Researcher: The target is a peptidase C39 domain-containing protein from Candidatus Saccharibacteria.

Target sequence: MAKSITQKLDYGCGVACFAFVCNMNFDEAIKFLGREYSVKNGWRPSDLSKELNSFGFNYKNYYVRKKVHIEYPLNSIVLIEKSQQYPVGHYLVLTPKGWMDPWINLPKTNDIRKAKSGFRKNLPGKAMYALIPISS

Starting minibinder: GLSEEVREKLKRIQKALYKMMRELKDARETLEEIVESGEAAEEAKKAIASLKKISSKVVEVLIIVKDMLK

Modeller: All structures and binding effects here are computed, with outcomes judged by a model's interface score rather than measured.

Researcher: What does E32K do in the binder's first helix?

Modeller: It is predicted to weaken binding greatly. Binder E32 hydrogen-bonds to the backbone of target M1 and A2; with lysine, the model cannot place the binder reliably. The target's N-terminus probably suits a hydrogen-bond acceptor better than a positive donor.

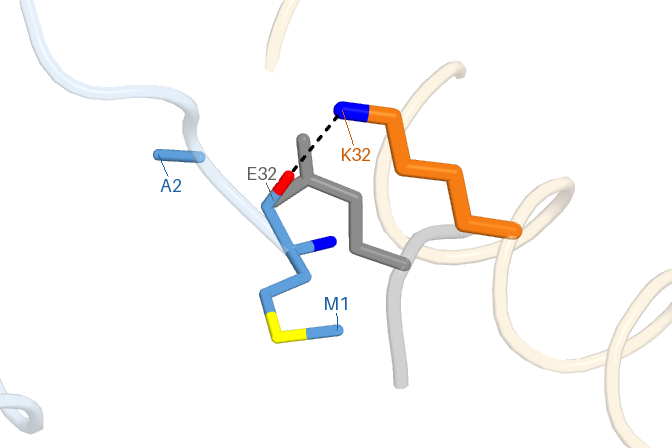
E32K beside target M1 and A2, with the old side chain gray, the new one orange and target residues blue. Only one of the repeated predictions is pictured each time, with dashes for its possible hydrogen bonds; a bond that most other predictions lack is treated as absent in the text.

Researcher: And R22Y, in the same helix?

Modeller: The modelled interface deteriorates. Arginine hydrogen-bonds to the backbone of target F55 and lies against G56 and F57, while tyrosine makes no lasting contact. A flexible, positive side chain may reach this backbone more easily than a rigid ring.

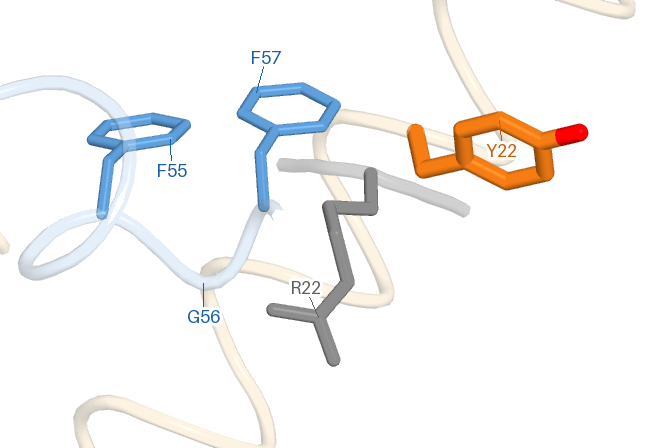
R22Y with target F55, G56 and F57.

Researcher: How does M21Q/R22P/E32H fare?

Modeller: It is far inferior by the score, with no dependable bound structure. It replaces a methionine resting on target N23 and F55, plus both backbone-binding residues just discussed. Proline could also distort the helix, but the three effects cannot be separated.

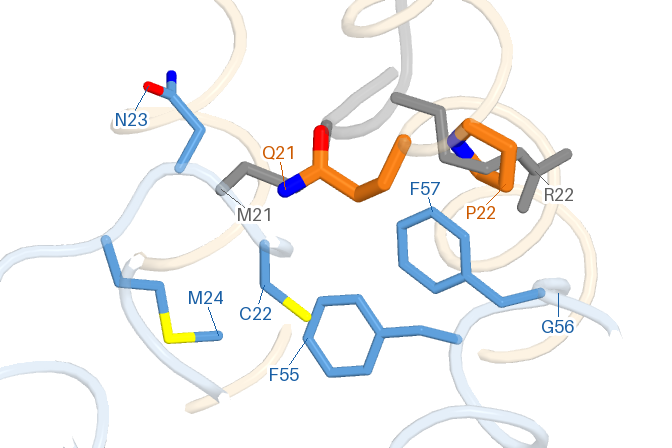
M21Q/R22P with target C22, N23, M24, F55, G56 and F57.

Researcher: What about K25R, also in the first helix?

Modeller: That is predicted to improve binding, and it enters the parent sequence. Like lysine, arginine hydrogen-bonds to the backbone of target V21 and touches N23. Packing against V21 slips, as does binder M21's contact with N23, so the contacts do not explain the gain.

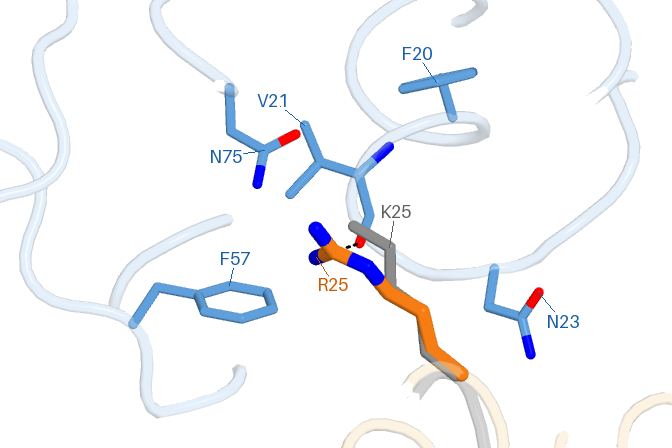
K25R with target F20, V21, N23, F57 and N75.

Researcher: What happens with I63M in the second helix?

Modeller: Predicted binding weakens sharply. Isoleucine nestles against target K31 and F32, whereas methionine leaves the binder's placement uncertain. Both are hydrophobic, so the compact, branched shape may matter.

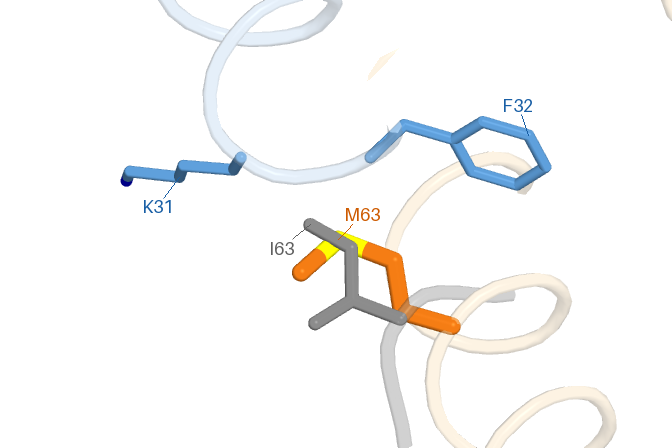
I63M with target K31 and F32.

Researcher: And Y18A/E29Y/K45E?

Modeller: The modelled interface improves, making this the parent sequence. Binder Y29 meets target F20, L74 and P96 and hydrogen-bonds to N75, where glutamate had no stable contact. Position 18 trades target F32 and S54 for G56 and F57, keeping F55, while binder Q14 gains F55. Position 45 stays off the interface. The new aromatic contact and smaller residue 18 plausibly help, though neither is isolated.

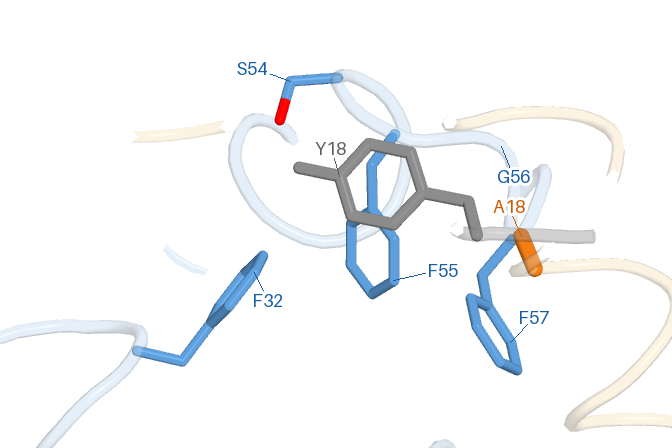
Y18A with target F32, S54, F55, G56 and F57.

Researcher: What does Q14F/K15E/R25N give?

Modeller: A candidate far inferior by the score. Binder position 14 moves from target F55 to F32, position 15 loses its faint contact, and N25 retains the hydrogen bond to target V21 but not the packing. Binder A18 also leaves target G56 and F57, suggesting a shifted helix.

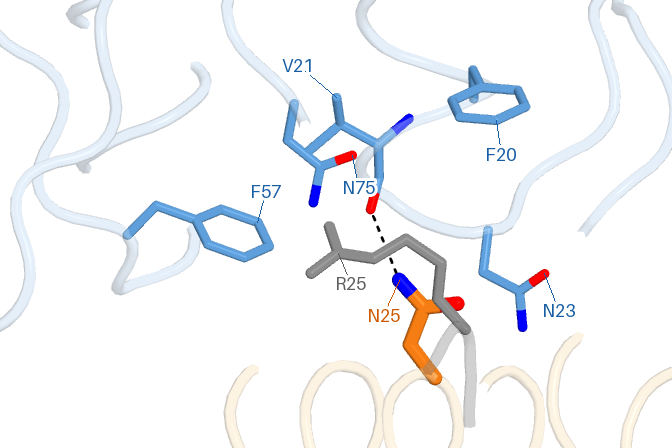
R25N with target F20, V21, N23, F57 and N75.

Researcher: How about R22K/E36D/K52G?

Modeller: This is predicted to strengthen binding and becomes the parent sequence. Binder K22 preserves arginine's current contacts, a hydrogen bond to the backbone of target G56 and packing on F57. Binder D36 forms a salt bridge with target K97, which glutamate only grazed, while G52 gives up one with target E28. The new charge pair may outweigh the old, but no single mutation can be credited.

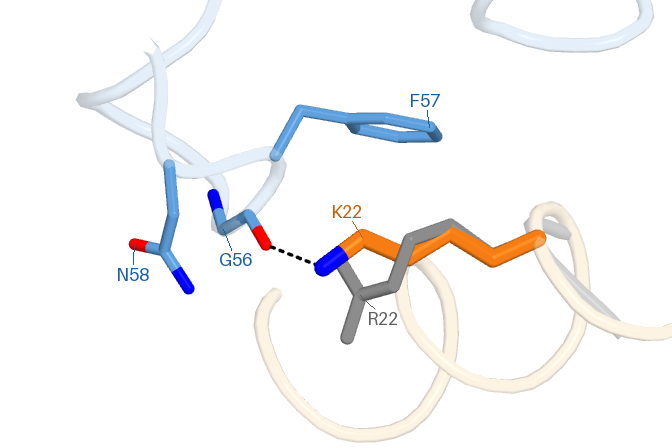
R22K with target G56, F57 and N58.

Researcher: What follows from Q14N/Y29Q/D36Y?

Modeller: The modelled interface deteriorates badly. Binder N14 loses target F55, and Y36 exchanges the K97 salt bridge for contact with P96. Binder Q29 still hydrogen-bonds to target N75 but leaves F20 and P96, so the tyrosine ring may offer something a polar tip cannot.

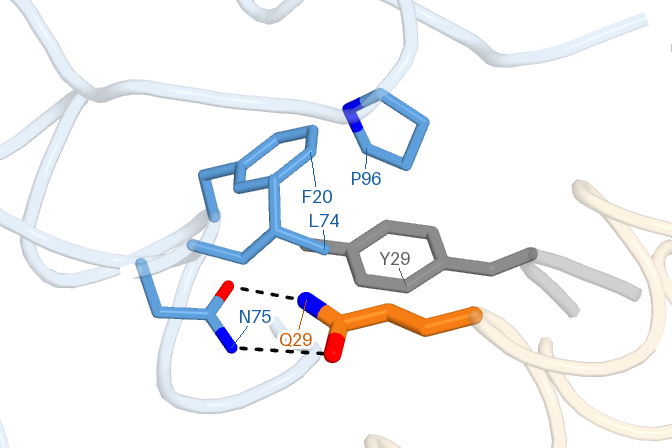
Y29Q with target F20, L74, N75 and P96.

Researcher: And A18H/I63Y/K66Y, across both helices?

Modeller: It is predicted to impair binding severely, and no trustworthy complex emerges. Rings replace the alanine against target F55, G56 and F57, the isoleucine against K31 and F32, and a lysine that touches F32 and pairs with E51. Crowding and the lost charge are both possible causes.

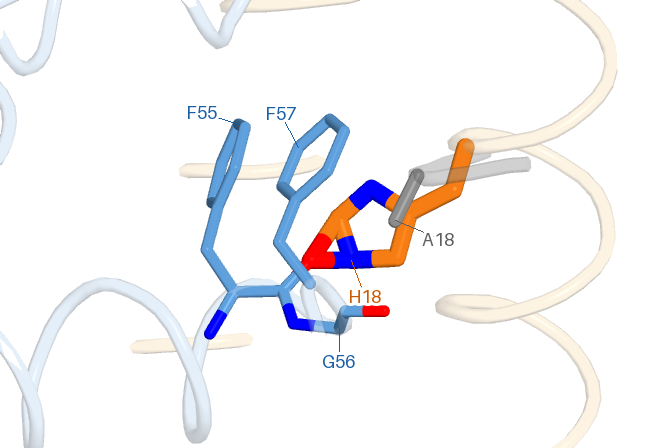
A18H with target F55, G56 and F57.

Researcher: What about Q14Y/M21N/E32Q?

Modeller: By the score, it is much inferior. Binder Y14 spreads over target F32, S54 and F55, and N21 replaces packing on N23 with hydrogen bonds to C22 and N23. Binder Q32 bonds to the backbone of target M1 instead of K3. Meanwhile, binder A18 loses target G56 and F57, and Y29 its bond to N75. New contacts may come at the expense of better ones.

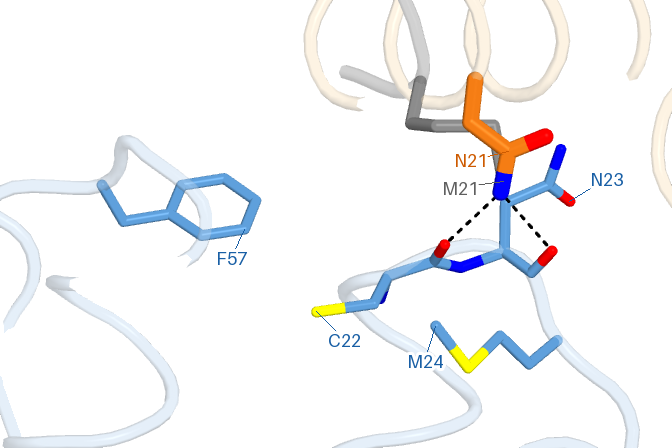
M21N with target C22, N23, M24 and F57.

Researcher: What if three starting residues return, with A18Y/K22R/Y29E?

Modeller: Predicted binding is much weaker. Binder Y18 and R22 recover their original contacts around target F55, while E29 abandons target F20, N75 and P96. This supports the parent sequence's trio as a group, without ranking its members.

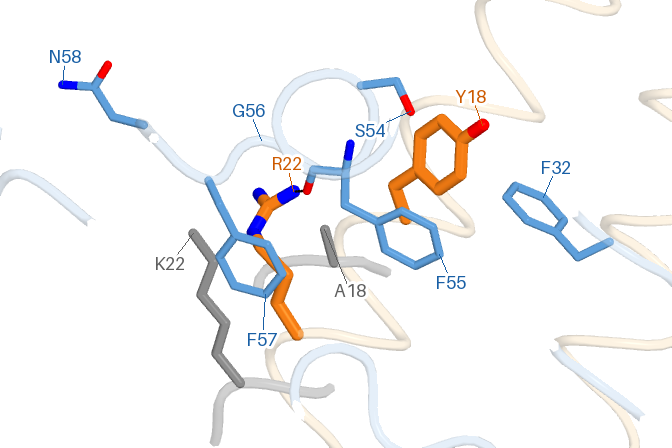
A18Y/K22R with target F32, S54, F55, G56, F57 and N58.

Researcher: And V65I in the second helix?

Modeller: The modelled interface is essentially unchanged, and the parent sequence keeps valine. Neither side chain consistently touches the target, which probably explains the tolerance.

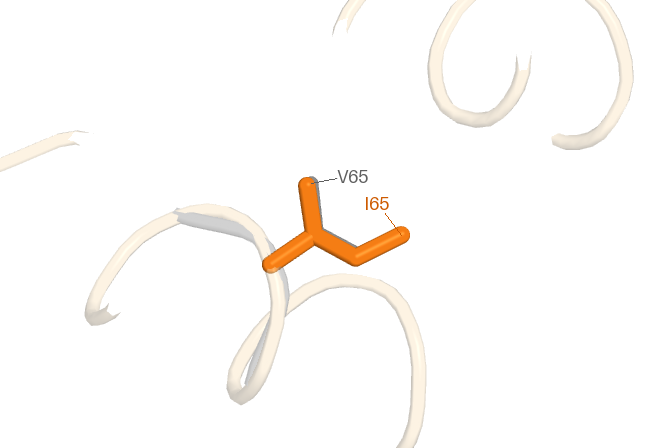
V65I, with no target residue close enough to draw.

Researcher: How does Q14K/E32A/K66F do?

Modeller: It is predicted to weaken binding greatly. Binder K14 swaps packing on target F55 for a hydrogen bond to the S54 backbone. Binder A32 still touches target A2 but cannot make glutamate's bond to K3. Binder F66 lies against target F32 and F55 without the E51 salt bridge. The added aromatic packing apparently fails to offset these losses.

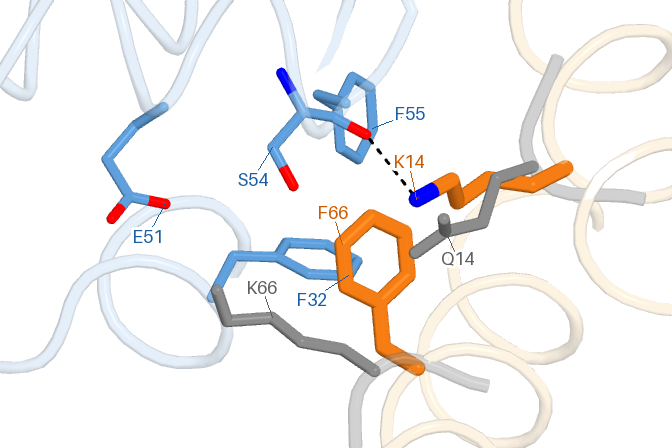
K66F/Q14K with target F32, E51, S54 and F55.

Researcher: And K66L alone?

Modeller: That is predicted to impair binding. Leucine keeps the contact with target F32 but cannot pair with E51, and binder Q14 and A18 both lose target F55. Lysine seems to suit this spot by combining a hydrocarbon stem with a charged tip.

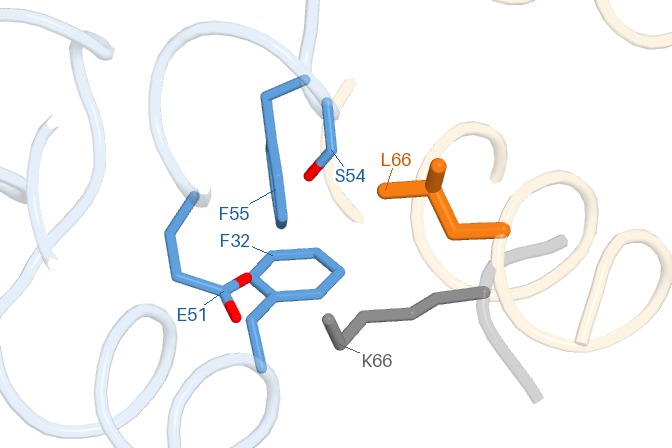
K66L with target F32, E51, S54 and F55.

Researcher: What does K15L/R25N/R28N do?

Modeller: The modelled interface deteriorates sharply. Binder positions 15 and 28 have only marginal contacts to begin with. Binder N25 hydrogen-bonds to target N23 and N75 but loses arginine's bond and packing with V21. Both candidates carrying R25N fare poorly, hinting that reach matters, although each includes other mutations.

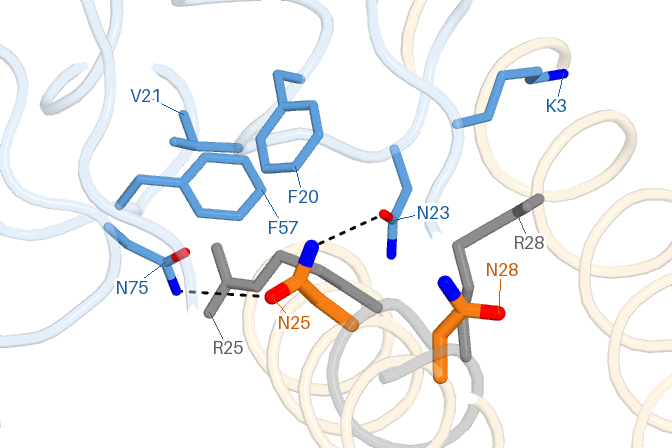
R25N/R28N with target K3, F20, V21, N23, F57 and N75.

Researcher: Which design is best overall?

Modeller: The parent sequence carrying Y18A/R22K/K25R/E29Y/E36D/K45E/K52G. It is far superior to the start by the score, with a confidently predicted interface.

Final minibinder: GLSEEVREKLKRIQKALAKMMKELRDARYTLEEIVDSGEAAEEAEKAIASLGKISSKVVEVLIIVKDMLK

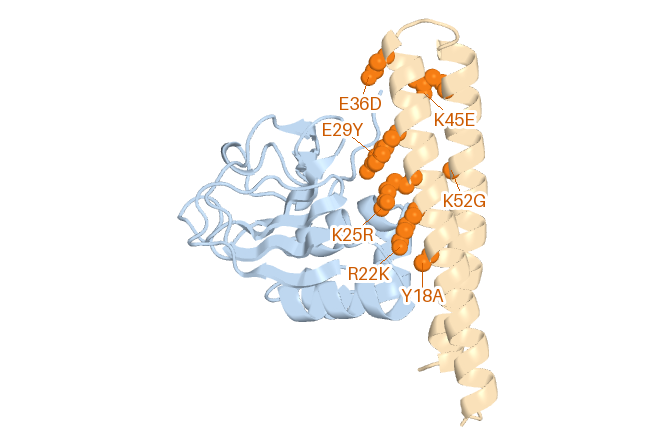
The final complex, with the target pale blue, the binder pale orange and side chains that differ from the start as orange spheres.

Researcher: What does this target want from a binder?

Modeller: Along the first helix, the predictions favor long, positive side chains that reach the target's loop backbone: lysine at 22 for G56 and arginine at 25 for V21. They favor glutamate at 32 for the target's N-terminus. With less certainty, because the mutations come in groups, they favor a small residue at 18 beside target F55, tyrosine at 29 for F20, N75 and P96, and aspartate at 36 for K97.

On the second helix, they favor isoleucine at 63 against target K31 and F32, and lysine at 66 for F32 and E51. Binder S55 and S56 hydrogen-bond to target N23 and E28, and V59 and L62 add hydrophobic packing, though all four are untested.

The predictions argue against reversing the charge at binder position 32, tyrosine at 22, methionine at 63 and a hydrophobic replacement at 66. Extra contacts offer no assurance of a better modelled interface when they displace existing ones.